Student: The target is the bacterial small ribosomal subunit protein bS6: MRHYEIVFMVHPDQSGQVPAMIERYRSIIEGAAGRIHRLEDWGRRQLAYPIAKLHKAHYVLMNIECDQATLEELESGFRFNDAVLRSLTIRRDEAVTEPSALARSGSDAEADRAPADEGSVEAAGAEPGSEAEAEA

The starting minibinder is: PPEEELIADILIDLLRPILKNKKGKVRITIHAKIFDEDGDETKEFTFTAEADPDEIEDLAERFLKLILAAQ

Computed backbone of the complex, before any changes:
Amino acid sequence: MRHYEIVFMVHPDQSGQVPAMIERYRSIIEGAAGRIHRLEDWGRRQLAYPIAKLHKAHYVLMNIECDQATLEELESGFRFNDAVLRSLTIRRDEAVTEPSALARSGSDAEADRAPADEGSVEAAGAEPGSEAEAEA
Amino acid sequence: PPEEELIADILIDLLRPILKNKKGKVRITIHAKIFDEDGDETKEFTFTAEADPDEIEDLAERFLKLILAAQ
Repeated sequence: MRHYEIVFMVHPDQSGQVPAMIERYRSIIEGAAGRIHRLEDWGRRQLAYPIAKLHKAHYVLMNIECDQATLEELESGFRFNDAVLRSLTIRRDEAVTEPSALARSGSDAEADRAPADEGSVEAAGAEPGSEAEAEA
Repeated sequence: PPEEELIADILIDLLRPILKNKKGKVRITIHAKIFDEDGDETKEFTFTAEADPDEIEDLAERFLKLILAAQ
């Protein structure tokens, strides 16, 4: 058994299926006597560079303990699942259970709102006058 | 383009905490799918590197930018 850290990116239309995907991967890992030590669902993050005209992807982080055969099965699953756009696997020396640094630094604010339409919420009465006259 | 840099920065932020604590060579594997403008055709890239932490971070950043720009 070795420790691995895996990030995979899921098509945003498949965000509702991410919990089911996670449970399938959990079954594969635990069915082979592996363990999941950390799992973080980062939700949809804004892509600065579109993948197949997609503007967002759903990111999931897992820290697992499994054998090589299990890892290969997981990686094969990512490859053959059309919902999985990209994945990153890193070998670790030990289990990681602490929250990641990216849980809050990513695109959280950008993923939650439309930049154009949601702007009207904050500018309802305070900003329109000053902006119109300041640079005009 | 700034877009490829942002995506690469997100992926490098995933690597950075891991690489801080490593001594000696670190092994990473990246799988990436490439789609056409119709979103139908898939080409895959696999990047595997094993190098000292400083080198691996630089190689991964350069390679991720190339992968993301190669659509």

Tutor: Every structure and outcome here is a prediction, with no measured affinity behind it.

Student: What does Q71F do?

Tutor: The predicted effect is negative. The binder's loop residue Gln71 only grazes the target's Tyr49, Pro50 and Arg86. With phenylalanine there, no reliable pose emerges, so the contacts cannot say why. The starting design remains the running best.

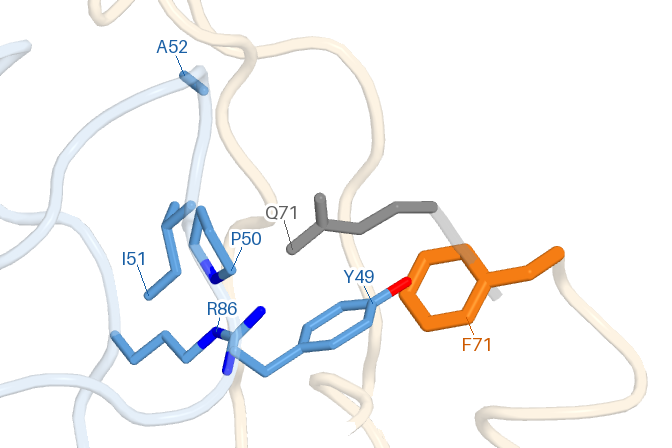
Q71F laid onto the earlier pose near the target's Tyr49, Pro50 and Arg86, with the old side chain gray, the new one orange and target residues blue. Dashes in these pictures mark polar contacts in a single prediction; the text counts only contacts that most of the models share.

Student: What about L6N+H31F?

Tutor: It ranks higher and becomes the running best. In a binder loop, Asn6 gives up leucine's contact with the target's Ala48. On the first strand, Phe31 keeps histidine's backbone hydrogen bond to target Ser87 and also rests against target Arg79, which gains a hydrogen bond from binder Thr46. An aromatic ring suits arginine's flat end, but neither change can be credited separately.

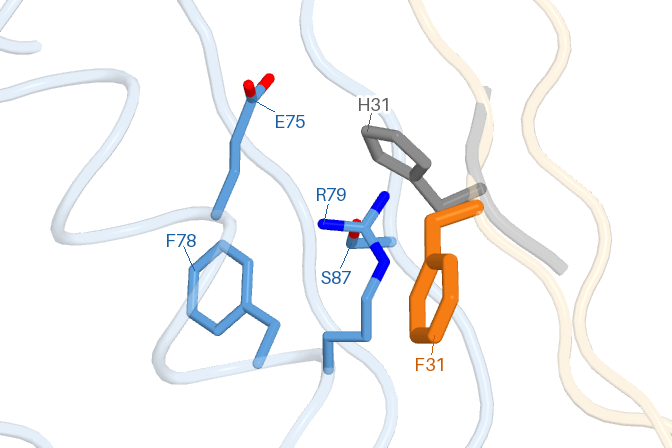
H31F beside the target's Glu75, Phe78, Arg79 and Ser87.

Student: And D9L?

Tutor: Predicted binding is reduced, so it is dropped. The binder's loop residue Asp9 hydrogen-bonds to the target's Tyr49 and forms a salt bridge with its Arg86. Leucine still touches Tyr49 but can make neither polar bond, and the pose shifts. Losing those bonds may be the cost.

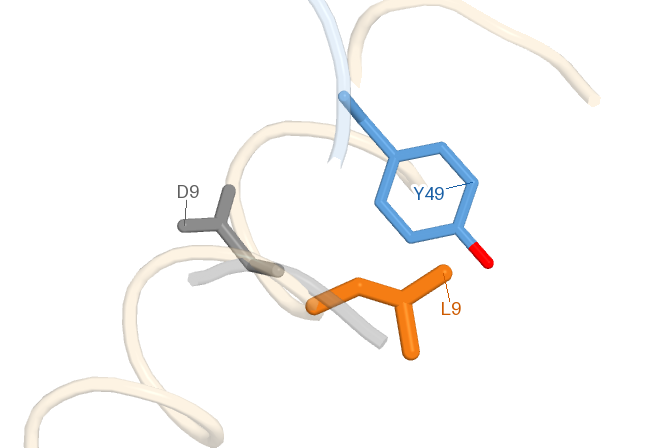
D9L near the target's Tyr49, with the old binder laid onto the new pose.

Student: How does I10F fare?

Tutor: It is predicted to be tolerated, leaving the running best as it is. On the binder's first helix, Ile10 lies against the target's Tyr59, whereas phenylalanine meets its Met9 and Arg86. The pose shifts, and binder Leu14 gains target Leu88 while binder Ile28 loses target Ile90. It looks like an even trade.

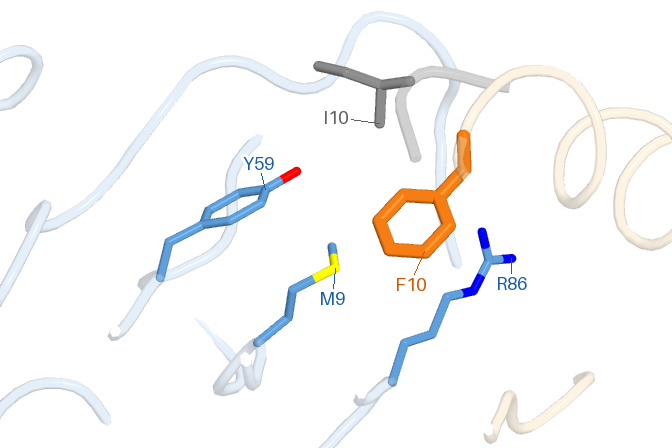
I10F with the target's Met9, Tyr59 and Arg86, the old binder laid onto the new pose.

Student: What happens with E3Q?

Tutor: Predicted binding is unchanged, and the change is not kept. Neither side chain makes lasting contact from this binder loop. The hydrogen bond from binder Thr46 to target Arg79 disappears, which suggests it is dispensable.

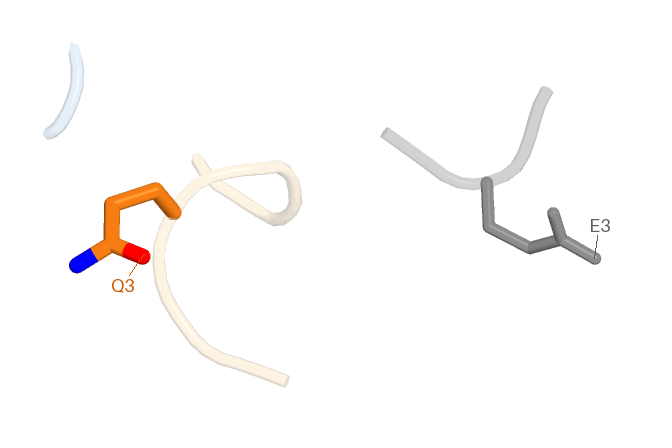
E3Q, with the old binder laid onto the new pose and no target residue close enough to draw.

Student: What about I30V+F35V+T46E?

Tutor: The set is predicted to be very damaging and is discarded. On the binder's strands, Ile30 touches the target's Leu88, Phe35 covers its Ile51, Ala52 and Leu85, and Thr46 bonds to its Arg79. The variant has no dependable pose. Smaller valines may leave those hydrophobic patches underfilled, but the blame cannot be divided among the changes.

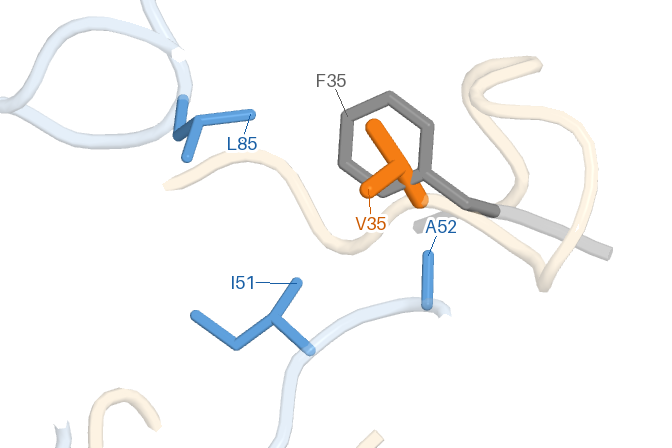
F35V near the target's Ile51, Ala52 and Leu85.

Student: And E41I?

Tutor: It is predicted to be harmless, though the running best stays. The binder's loop residue Glu41 sits near the target's Asp82, also negative. Isoleucine removes that pairing and nestles against Asp82, without a clear gain.

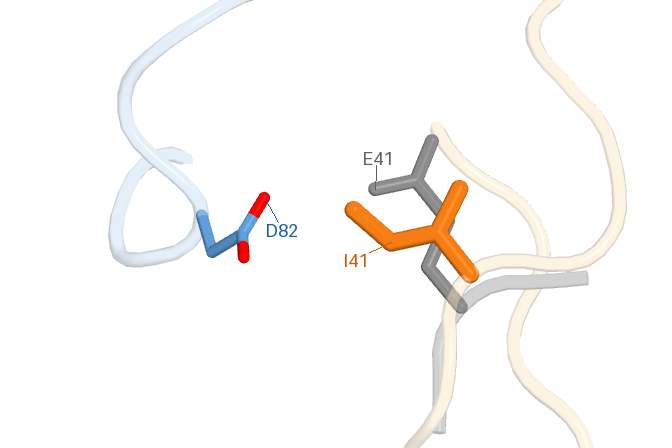
E41I beside the target's Asp82.

Student: How does I18R+R27E+I28V come out?

Tutor: It ranks about level and is not adopted. On the binder's helix, Ile18 touches the target's Ile90 and Arg92. Arg18 keeps Ile90 and adds a salt bridge to target Glu5, but lies near the positive target residues Arg38 and Arg92. On the binder's strand, Val28 still reaches Ile90, and Glu27 keeps the packing against target Arg91 while turning a like-charge pairing into a salt bridge. Binder Glu50 loses its own bridge to Arg91, so gains and losses may cancel.

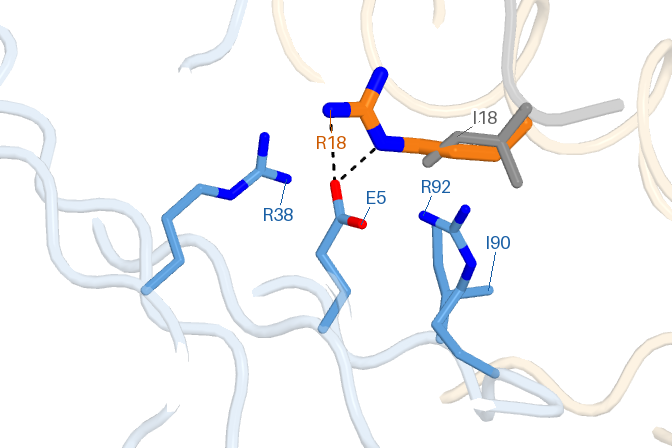
I18R among the target's Glu5, Arg38, Ile90 and Arg92.

Student: What does D9E+Q71F do?

Tutor: The pair is predicted to be harmful and is set aside. Binder Glu9 has aspartate's charge yet holds neither the target's Tyr49 nor its Arg86. At binder position 71, a hydrogen bond to the backbone of target Ala52 gives way to packing on target Ala48, and the pose shifts. Aspartate's shorter reach may matter, but Q71F also ranks lower alone.

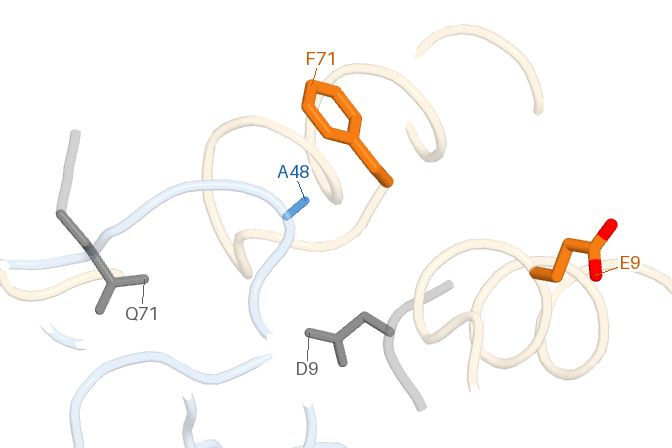
Q71F and D9E, with the target's Ala48 drawn and the old binder laid onto the new pose.

Student: And I10L?

Tutor: The predicted effect is neutral, so the binder keeps Ile10. Leucine retains the target's Tyr59 and also reaches its Trp42 and Leu102, while binder Ile7 loses target Tyr49. This position seems to accept several hydrophobic shapes.

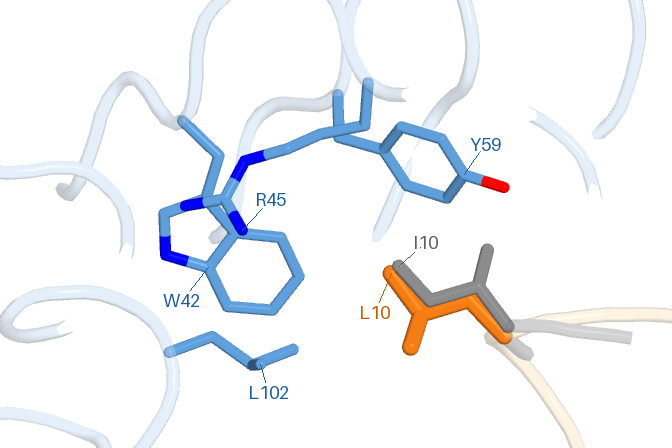
I10L among the target's Trp42, Arg45, Tyr59 and Leu102.

Student: What about V26L+T29H?

Tutor: It ranks lower and is not kept. Both sit on the binder's first strand. Val26 only brushes the target's Ile90, Leu26 has no stable contact, and His29 preserves threonine's backbone bond to target Thr89. The pose shifts, and the binder loses contacts with the target's Tyr49, Arg79 and Arg91. Threonine and valine favor strands, so replacing them might unsettle this one.

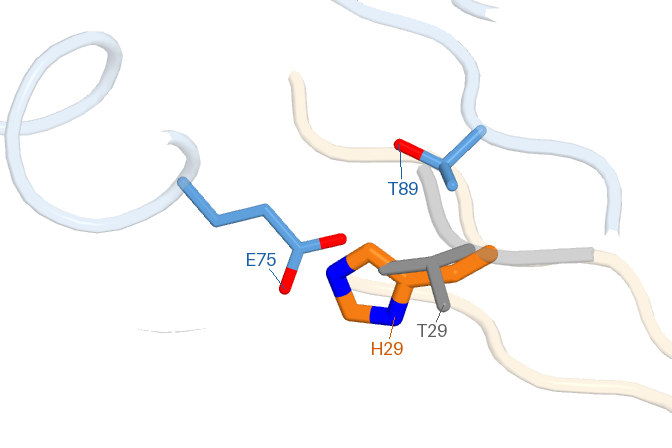
T29H near the target's Glu75 and Thr89.

Student: How does L11F fare?

Tutor: Predicted binding is improved, making this the running best. From the binder's first helix, Leu11 touches the target's Val7, Met9 and Leu88. Phenylalanine keeps these and extends to its Arg86 and Ser87. Binder Ile10 also gains target Trp42 and Arg45, though binder Ile7 loses target Tyr49. The broader ring probably covers the target's sheet more fully.

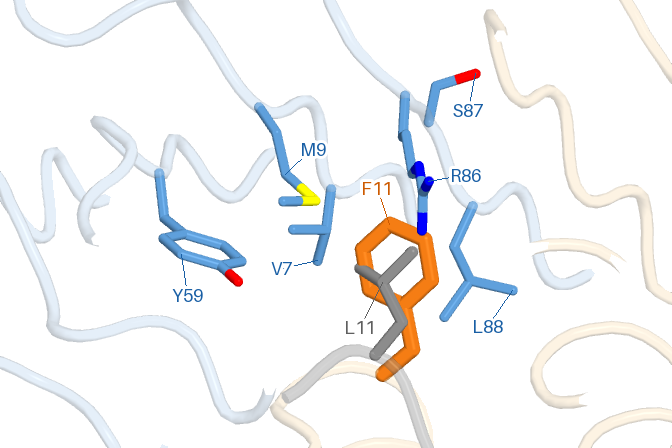
L11F with the target's Val7, Met9, Arg86, Ser87 and Leu88.

Student: What does R27E do by itself?

Tutor: The predicted effect is strongly negative, so the binder keeps Arg27. Despite their like charges, it lies against the target's Arg91 and shares a backbone bond with it. Glutamate keeps that bond and adds a salt bridge but loses the packing. The binder's Glu50 also loses Arg91, and its Asp9 loses the bond to target Tyr49. The packing may be what counts, since it survives in the neutral I18R+R27E+I28V step, where the Glu50 bridge is lost too.

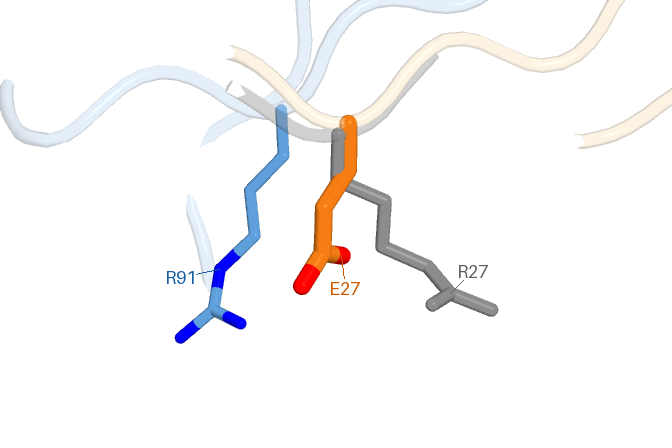
R27E beside the target's Arg91.

Student: And E3Q+F35L+E41I?

Tutor: This set is predicted to be advantageous and becomes the running best. Binder Gln3 still has no lasting contact, and binder Ile41 replaces a like charge with packing on the target's Asp82. On the strand, Leu35 holds target Ile51 and Leu85 but lets go of Ala52. The binder's Phe11 loses target Met9, and its Asp9 loses the bond to target Tyr49, so the contacts hardly explain the gain. E3Q and E41I are each neutral on an earlier design, which hints at F35L or the combination without isolating either.

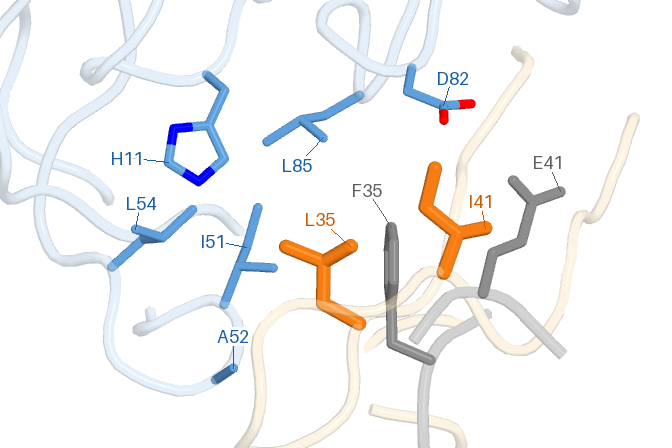
F35L and E41I with the target's Ile51, Ala52, Asp82 and Leu85.

Student: What happens with E44Y?

Tutor: Predicted binding is about the same, and the running best stands. On the binder's second strand, Glu44 by now scarcely reaches the target's Arg79. Tyrosine lies against it and against target Pro128, but that proline is in a probably flexible tail, where contact may be worth little.

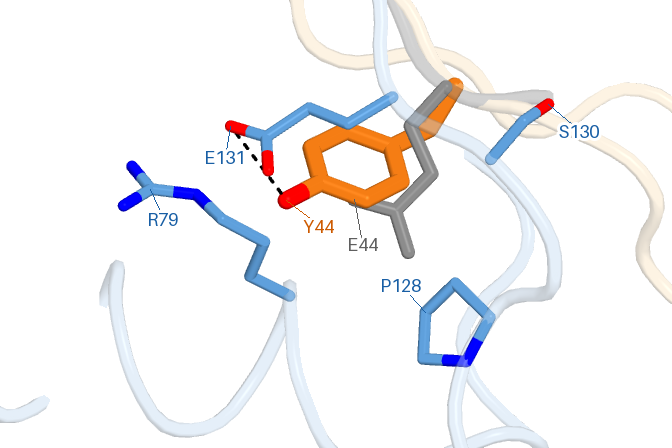
E44Y near the target's Arg79 and Pro128.

Student: What about R27E on this running best?

Tutor: It ranks far lower again and is dropped. Binder Glu27 makes the salt bridge to target Arg91 without arginine's packing. Binder Glu50 again loses its bridge, and binder Asp13 loses target Leu102. Opposite charges apparently do not ensure a better fit.

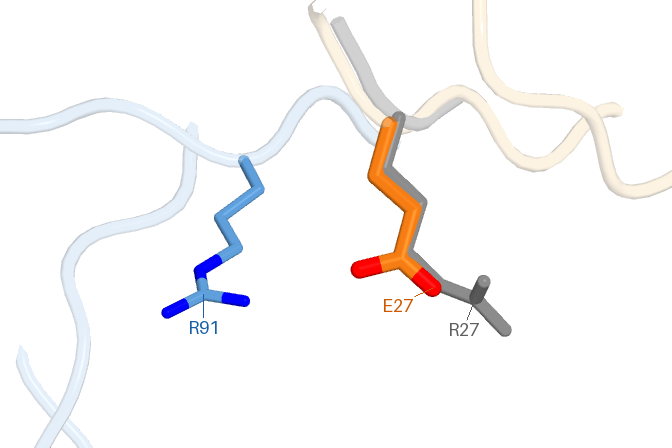
R27E next to the target's Arg91.

Student: And D9L+I10F?

Tutor: The pair is predicted to be very harmful and is not kept. Binder Asp9 here only skims the target's Ala48, while leucine meets its Tyr49. Binder Phe10 retains target Tyr59 but trades Trp42 and Arg45 for Met9 and Arg86. The pose shifts, and binder Phe11 loses target Val7. Asp9's polar bonds are already gone, so their loss cannot explain this. The neighboring rings at positions 10 and 11 might crowd each other, though D9L also ranks lower alone.

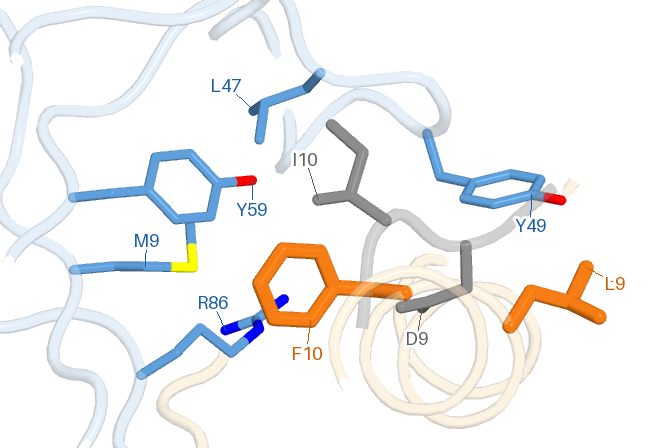
I10F and D9L with the target's Met9, Tyr49, Tyr59 and Arg86, the old binder laid onto the new pose.

Student: Which design is best overall?

Tutor: The one carrying E3Q+L6N+L11F+H31F+F35L+E41I ranks far higher than the start and has a confidently predicted interface.

Its sequence is: PPQEENIADIFIDLLRPILKNKKGKVRITIFAKILDEDGDITKEFTFTAEADPDEIEDLAERFLKLILAAQ

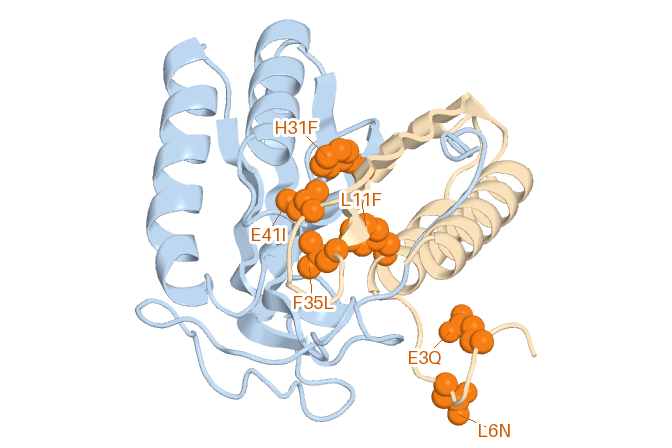
The whole final complex, with the target pale blue, the binder pale orange and side chains that differ from the start as orange spheres.

Student: So what does this target want from a binder?

Tutor: The predictions favor a strand that pairs with the target's edge, with backbone bonds from binder positions 27, 29, 31 and 33 to target Arg91, Thr89, Ser87 and Leu85. Binder Lys33 also bonds to the backbone of target Phe78, Arg79, Asn81 and Val84. Along this strand, the favored design has Arg27 against target Arg91, Phe31 against target Arg79, and hydrophobic Ile28, Ile30 and Leu35 on target Ile90, Leu88 and the Ile51 and Leu85 patch.

They also favor a helix that covers the sheet with hydrophobic side chains at binder positions 10, 11, 14, 15 and 18. The clearest single gain is an aromatic ring at 11, over target Val7 and Leu88. Salt bridges from binder Lys22 to target Asp93 and binder Glu50 to target Arg91 sit at the rim.

The predictions argue against R27E alone, replacing binder Asp9, and phenylalanine at 71. The combinations V26L+T29H and I30V+F35V+T46E are also best avoided. An added salt bridge or contact is not enough, and should be weighed against the packing it displaces.